The site on the N-acetyltransferase YoaA, from the Bacteroidota/Chlorobiota group, poses a mixed chemical problem: its aromatic and aliphatic side chains lie among charged groups, many of them acidic. A binder has to cover nonpolar surface without leaving those charges buried and unpaired. The candidate here is a 67-residue helical minibinder.

Target sequence: MNFIPFPNLQTDRLLLRQLKKEDANSILFLRSDAIVNKYVKRPKTDTVQDAIDFINKINNGIIEHDWIFWGITINGNPDLIGTICLWNFSEDQKIAEIGYDLHPEFHKKGIMNEALNSILNYGYKSLNLEIVEAYTHKNNEASKNLLFNNGFHLIEHKIDKDNLDNIIFALELF

Starting design: DDDDERRRRFREAKDMLFGRRSSRSFRTEEDDEELREFLRRRRENGEARLTYRELLARREGLSFDLR

This is the structural model for those sequences.
């Protein structure tokens, strides 16, 4: 109910839209590529059918209010280049976690920064989120820089018990 | 109970995204209280960074000042 109709987000260069079956090849790449997945431990996506199944499960989770999940595209080009989401909502719906990935050819062009700012604005204005968390591998300098440059700061007391190589950042929205 | 169903759906989605052995158990009120207390203490001690609302206001001010 909170995400229906789906909240497309538009920036200067980007359209953040709902995933669709035509995105299956792009999803397969993003969830299997060694560079994209260097710092992320997640299920390997081996086939186009696995990618379709992932898209269907993501879209069902949006309907069920488990998360909001966007595909990132460049304006005028339907090809998916990355994803970004808000998930892991607190019981009072005031805290969420971000997740994101981006095709390596689009790294270092300010694209993920632009997408992040868009979903932070959505979280602030539309979801009334108070805090956004991000988990990232301690050696992922690009992710750490993205988070730091957007006002996130390290939460030293918090430990990811399931992955001791992760560190946690948070941003207060209000 | 709607909360129990929400926990189940969340776990299923988390397992798909990050695997059963990765991070992200379902959040507890205790976890959230600890986070809020940590952030409050940093703000009280003058160690907090700007909020998103404050960053947004600063960027809009810089935009006008540079024109």
């Amino acid at each position: 109910m909170n995400f229906i109709p789906f909240p497309n987000l538009q920036t200067d260069r980007l359209l953040l839209r709902q995933l669709k079956k035509e995105d299956a090849n792009s999803i397969l790449f993003l969830r299997s590529d060694a560079i994209v997945n260097k710092y992320v431990k997640r299920p390997k996506t081996d086939t186009v059918q696995d990618a379709i199944d992932f898209i269907n499960k993501i879209n069902n989770g949006i309907i069920e209010h488990d998360w909001i999940f966007w595909g990132i595209t460049i304006n005028g080009n339907p090809d998916l280049i990355g994803t970004i989401c808000l998930w892991n909502f607190s019981e009072d719906q005031k805290i969420a976690e971000i997740g994101y990935d981006l095709h390596p050819e689009f790294h270092k062009k300010g694209i993920m920064n632009e997408a992040l700012n868009s979903i932070l604005n959505y979280g602030y204005k539309s979801l009334n989120l108070e805090i956004v968390e991000a988990y990232t591998h301690k050696n992922n300098e690009a992710s750490k820089n993205l988070l730091f440059n957007n006002g996130f700061h390290l939460i030293e007391h918090k430990i990811d018990k399931d992955n001791l190589d992760n560190i946690i950042f948070a941003l207060e929205l209000f | 109970d709607d909360d129990d169903e929400r926990r189940r759906r969340f776990r299923e989605a988390k397992d798909m995204l990050f695997g059963r052995r990765s991070s992200r158990s379902f959040r507890t009120e205790e976890d959230d209280e600890e986070l809020r207390e940590f952030l409050r203490r940093r703000r009280e001690n003058g160690e907090a960074r700007l909020t998103y609302r404050e960053l947004l206001a600063r960027r809009e001010g810089l935009s006008f000042d540079l024109r």

All structures and binding effects are model predictions, and experiments might show otherwise. Each mutant is built on the working design, the best so far, and its mutations are kept only if predicted binding improves. Mutated residues always belong to the binder, and their contact partners to the target.

## Mutant 1

F10M/R24L/R49V/L50I leaves a weaker predicted binder. Loop residue Arg24 forms salt bridges with target Glu97 and Asp160 and lies against Trp87 and Tyr135, whereas leucine only grazes Asp162. Val49 loses arginine's hydrogen bonds to the target backbone, Met10 trades Asn88 for Trp67, and position 50 stays peripheral. The lost charge pairing is a plausible cause, though it is not isolated.

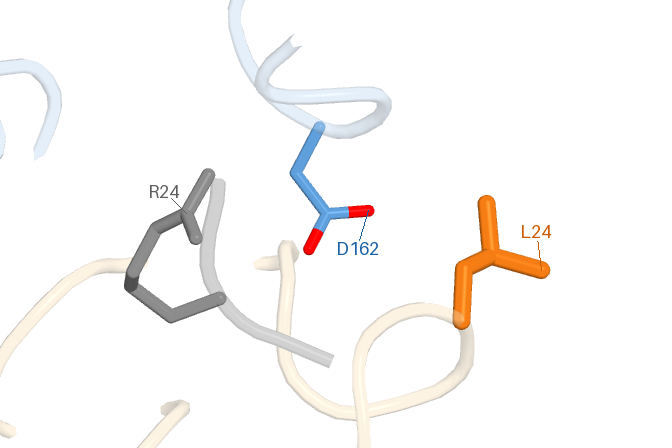
R24L near target Asp162, with the old binder overlaid on the new pose (old side chain gray, new orange, target residues blue). Here and below, any dashes link polar atoms that lie close in one sampled model; a bond that most other predictions lack is treated as absent in the text.

## Mutant 2

R36K/R49Q yields a binder predicted to grip about as firmly as the working design. In helix 2, Lys36 keeps the salt bridge to target Asp92 but gives up Glu130 and Ile131. Gln49 retains only the His153 contact, suggesting that arginine's hydrogen bonds to the Phe148 and Phe152 backbone are dispensable.

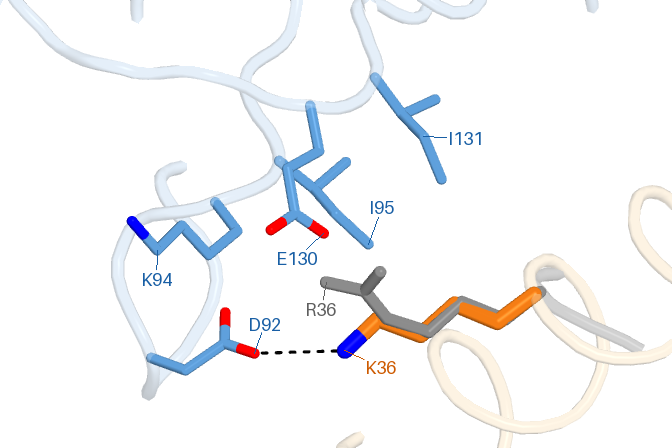
R36K beside target Asp92, Ile95, Glu130 and Ile131.

## Mutant 3

Swapped into the working design, F38Y/R59F impairs modelled binding. Tyr38 in helix 2 still rests on target Ile155 and His157 and adds a hydrogen bond to the Leu154 backbone. In helix 3, Phe59 replaces a hydrogen bond to Asn117 with packing against Asn117 and Asn121, polar amides that may suit a nonpolar ring poorly.

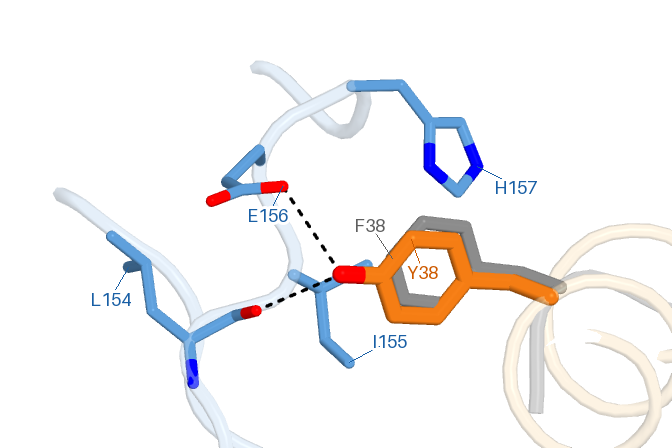
F38Y beside target Leu154, Ile155 and His157.

## Mutant 4

The predicted affinity of F18A/S22R/F38Y/T51S decreases. The complex cannot be modelled reliably, so its contacts are unknown. Beforehand, Phe18 in helix 1 covers target Trp87 and loop residue Thr51 meets Glu172 and Phe174; shrinking both could remove useful packing.

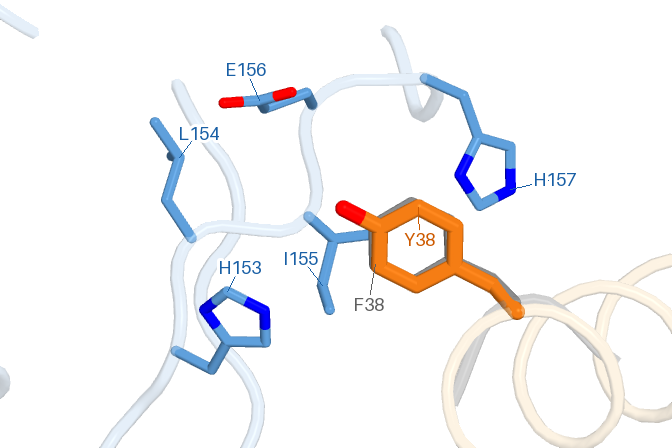
F38Y with target residues His153 through His157.

## Mutant 5

L17E/R24H/L39V/R49S leaves the design a weaker binder in the model. Glu17 in helix 1 gains a salt bridge to target Lys57, but His24 loses both of arginine's acidic partners. The shorter Val39 in helix 2 no longer reaches Ile131, and Ser49 keeps only His153. These losses apparently outweigh the new ion pair.

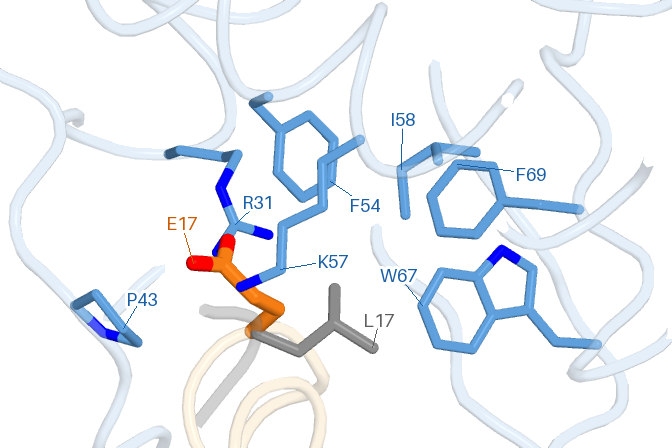
L17E among target Arg31, Phe54, Lys57 and Trp67.

## Mutant 6

R21K/F38H yields a binder expected to hold the target about as firmly as before. Loop residue 21 goes from no stable contact to brushing target Lys41. His38 lies on Ile155 and His157 just as phenylalanine does, so this position seems to accept a more polar ring.

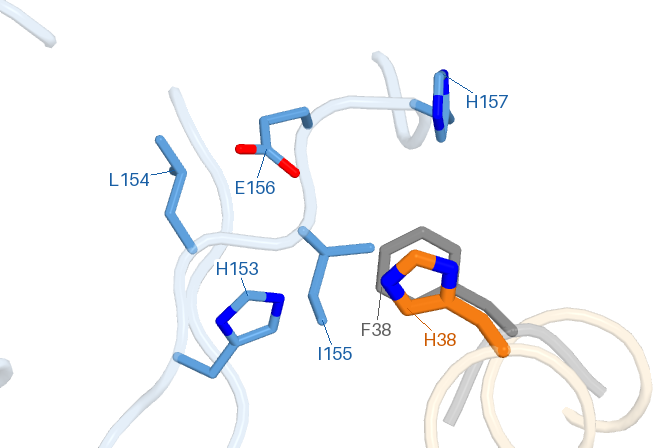
F38H beside target Ile155 and His157.

## Mutant 7

Introducing R27K/L39A impairs predicted binding. Loop residue Lys27 preserves the salt bridge to target Glu133 but loses arginine's packing against Asn88, Ser90 and Ile95. Ala39, like valine, falls short of Ile131. Charge alone may not replace arginine's broad, flat guanidinium group, although either mutation could be responsible.

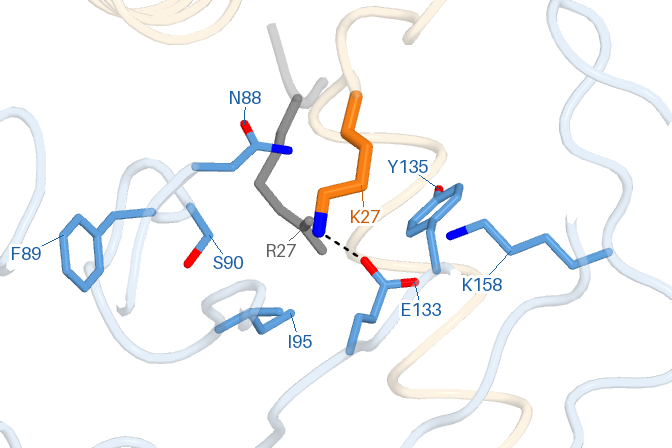
R27K among target Asn88, Ser90, Ile95 and Glu133.

## Mutant 8

The computed affinity of D3A/L39R decreases sharply, and no dependable bound structure emerges. Removing Asp3 from the vicinity of target Glu91 should, if anything, ease repulsion. Suspicion therefore falls on Arg39, which puts a long, charged side chain where leucine meets Ile131, even though acidic Glu172 is nearby.

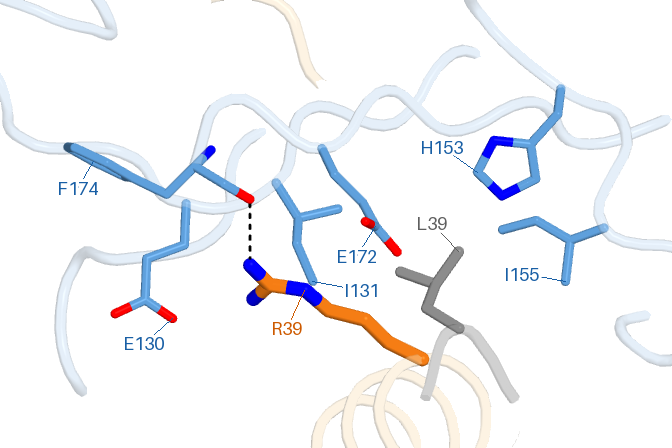
L39R with target Ile131, His153 and Glu172.

## Mutant 9

S22R/Y52L leaves a weaker modelled binder. Tyr52 in helix 3 contacts target Leu120, Asn121, Tyr124 and Leu173, and its backbone hydrogen bonds with that of Glu172. Leucine keeps only Leu120 and Tyr124, suggesting that the larger ring helps seat this helix. Loop residue Arg22 gains a salt bridge to Asp162 without rescuing the mutant.

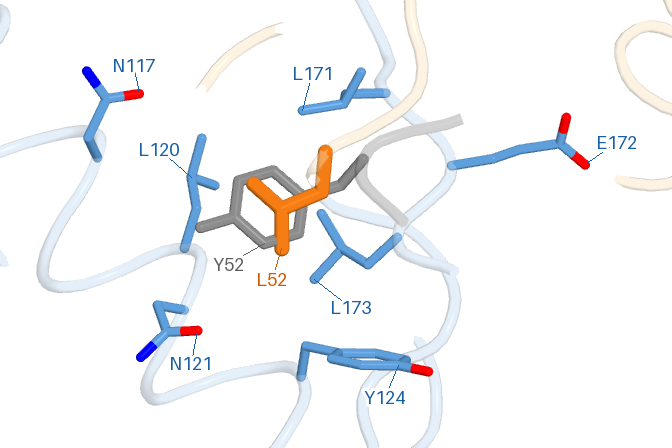
Y52L among target Leu120, Asn121, Tyr124 and Leu173.

## Mutant 10

S23R/L55N yields a binder whose predicted grip roughly matches the working design's. Loop residue Arg23 stays against target Asp162 and adds a backbone hydrogen bond to Asn163, while position 55 in helix 3 remains marginal near Asn150. Small gains and losses elsewhere may cancel.

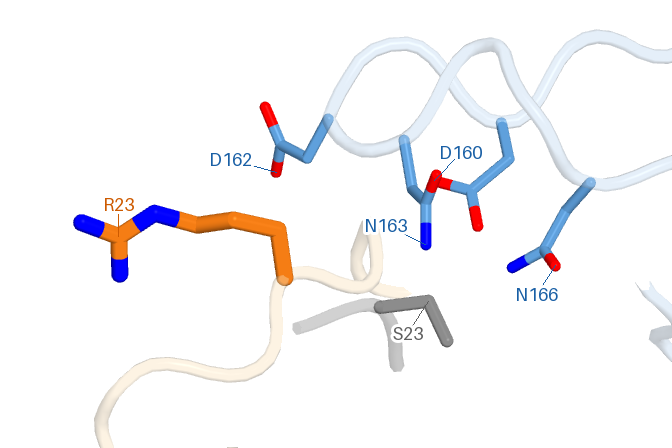
S23R near target Asp160, Asp162 and Asn163.

## Mutant 11

Placed in the working design, D15A/L35P impairs computed binding, and the binder's placement becomes uncertain. Asp15 has no stable partner to lose, but Leu35 sits among target Ile95, Ile131, Glu133 and Ile155. Proline probably sacrifices that packing and, lacking a backbone amide hydrogen, may distort helix 2.

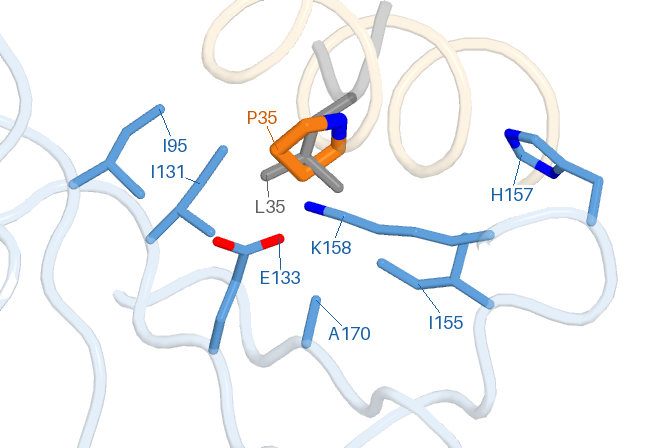
L35P with target Ile95, Ile131, Glu133 and Ile155.

## Mutant 12

The predicted affinity of M16I/F18M/R20E/R21T increases, making it the working design. In helix 1, Ile16 keeps target Phe54, Lys57 and Trp67, releases Ile58 and gains a backbone hydrogen bond to Arg31. Met18 takes over phenylalanine's contact with Trp87, and loop positions 20 and 21 remain without stable partners. A better fit on the aromatic surface or a less positive loop might help, but these modest contact changes do not settle the cause.

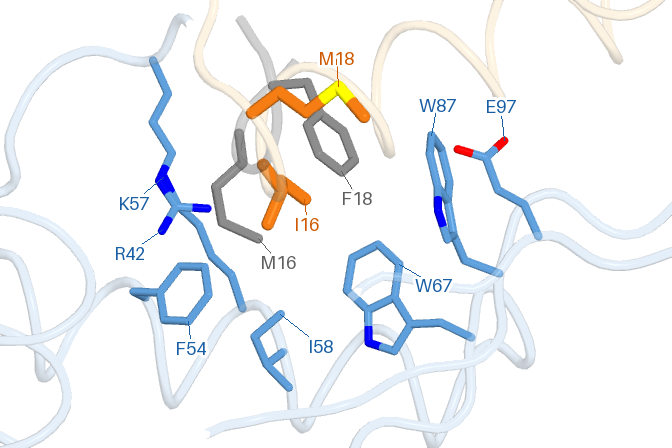
M16I/F18M beside target Phe54, Lys57, Trp67 and Trp87.

## Mutant 13

M18W/R24L leaves the binder weaker by prediction. Trp18 keeps target Trp87 and also reaches Gly99. Leu24 lies against Trp87 and Tyr135 but cannot reproduce arginine's salt bridge to Glu97. Extra nonpolar contact seems a poor substitute for that ion pair.

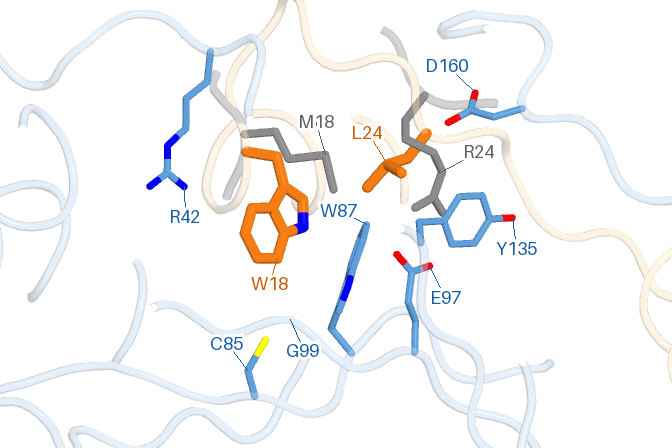
M18W/R24L among target Trp87, Glu97, Gly99 and Tyr135.

## Mutant 14

I16R/R24N yields a binder predicted to grip far less firmly. Arg16 finds a salt bridge with target Asp66 but loses Phe54 and the backbone hydrogen bond to Arg31. Asn24 exchanges Glu97, Tyr135 and Asp160 for Asp162. Disturbing both an aromatic patch and a charge pair may explain the size of the drop.

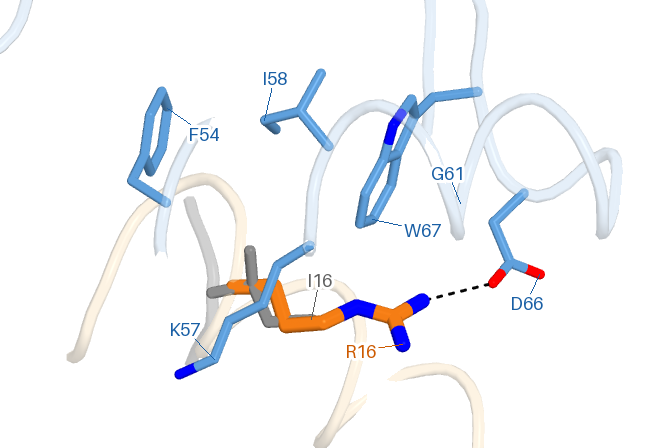
I16R among target Phe54, Lys57, Asp66 and Trp67.

## Mutant 15

Swapped into the working design, S25E/F38Y boosts modelled binding, and both mutations are carried forward. The contacts offer little explanation. Tyr38 keeps phenylalanine's partners, target Ile155 and His157, while loop residue Glu25 gives up serine's hydrogen bonds to Asp160 and only skims Lys161. The benefit may be indirect, as binder Ser22 now hydrogen bonds to Asp162 and binder Leu17 meets Phe54.

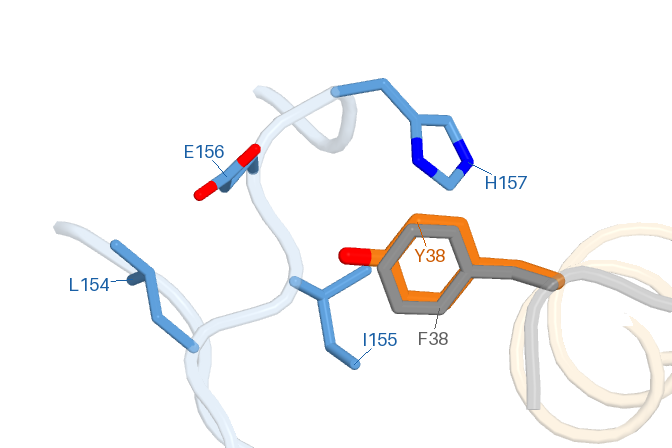
F38Y alongside target Ile155, Glu156 and His157.

## Mutant 16

The expected affinity of I16L/M18F/E20R/E25S decreases. Leu16 adds target Ile58 and a backbone hydrogen bond to Arg31, Phe18 adds Val40, and Ser25 recovers its bonds to Asp160; position 20 still has no stable partner. These gains do not explain the decline, though binder Ser22 loses its bond to Asp162. The mutant largely undoes the accepted mutations, which supports their value as a group.

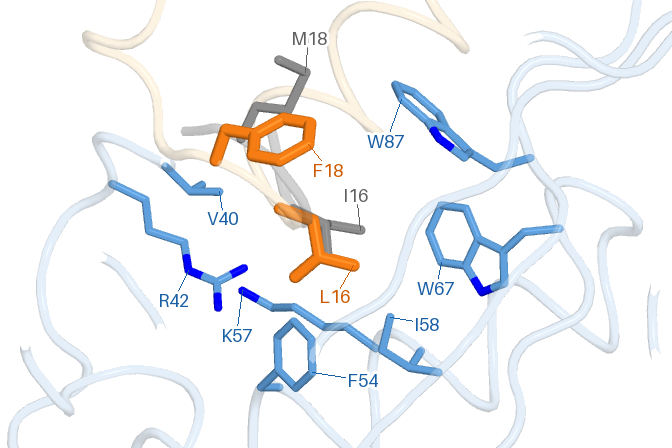
I16L/M18F among target Val40, Phe54, Ile58 and Trp87.

## Mutant 17

S22R/T51S leaves a much weaker predicted binder. Arg22 loses serine's hydrogen bond to target Asp162 and sits near the like charge of Lys41. Ser51 gains a hydrogen bond to the Phe174 backbone but no longer rests on Glu172. Repulsion and lost packing may both contribute; the same pair also appears in mutant 4.

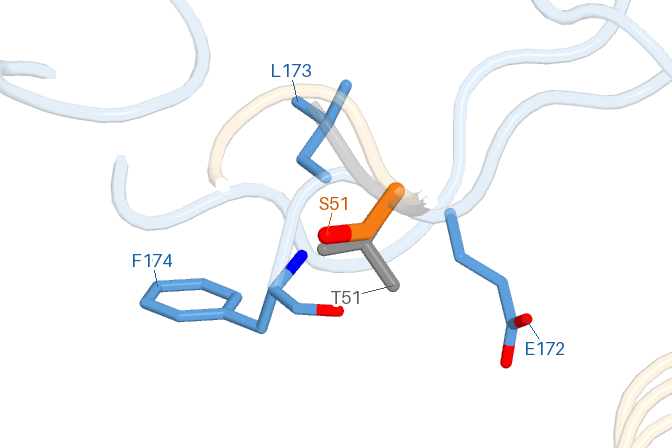
T51S beside target Glu172, Leu173 and Phe174.

## Mutant 18

M18F/D32Y yields a binder computed to grip about as firmly as the working design, which therefore stands. Phe18 touches target Val40 as well as Trp87, and Tyr32 in helix 2 touches Ser90 as well as Ile95. Losses elsewhere, including binder Ser22's hydrogen bond, may offset the added ring contacts.

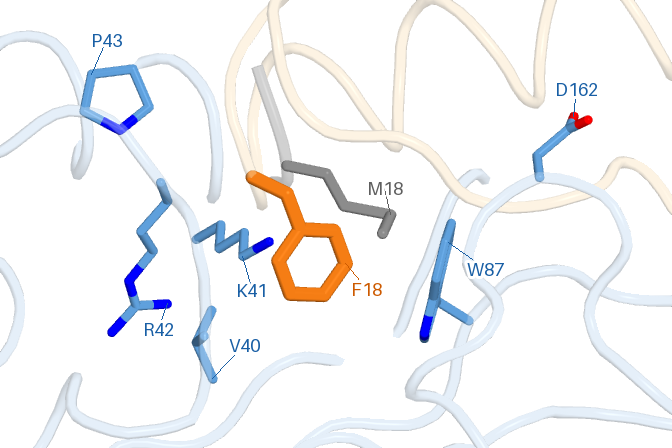
M18F near target Val40 and Trp87.

## The final design and the target's preferences

The best design overall is mutant 15, which carries M16I/F18M/R20E/R21T/S25E/F38Y and is predicted to bind far better than the start.

Final sequence: DDDDERRRRFREAKDILMGETSSREFRTEEDDEELREYLRRRRENGEARLTYRELLARREGLSFDLR

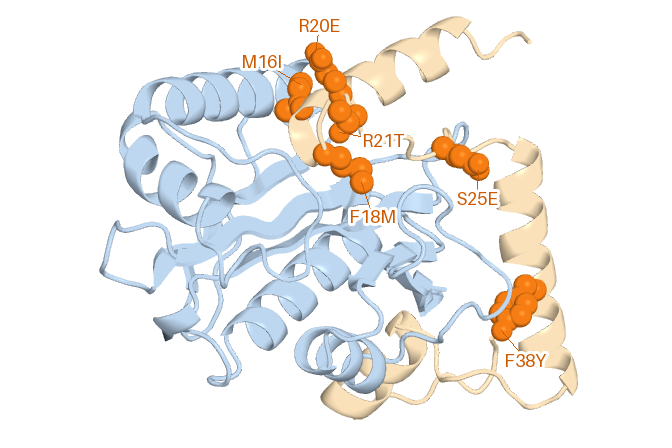
The final complex, with the target pale blue, the binder pale orange and side chains that differ from the start as orange spheres.

The predictions favor nonpolar anchors on all three helices, although every preference is inferred from mutations made in combination. Binder Ile16, Leu17 and Met18 supply medium-sized side chains for target Phe54, Trp67 and Trp87. Binder Leu35 and Leu39 cover the surface around target Ile131, with a ring at binder position 38 on Ile155 and His157. Binder Tyr52 provides a large aromatic group against target Leu120 and Tyr124.

Between these anchors, the predictions favor arginine at binder positions 24 and 27, paired with target Glu97 and Glu133, and a small hydrogen-bonding residue at 22. Binder positions 23, 32, 36, 49 and 55 appear more tolerant. The changes to avoid, on this modelled evidence, are replacing Arg24, shrinking Leu39 or Tyr52, putting proline at 35, and introducing arginine at 16, 22 or 39, even with acidic target residues nearby.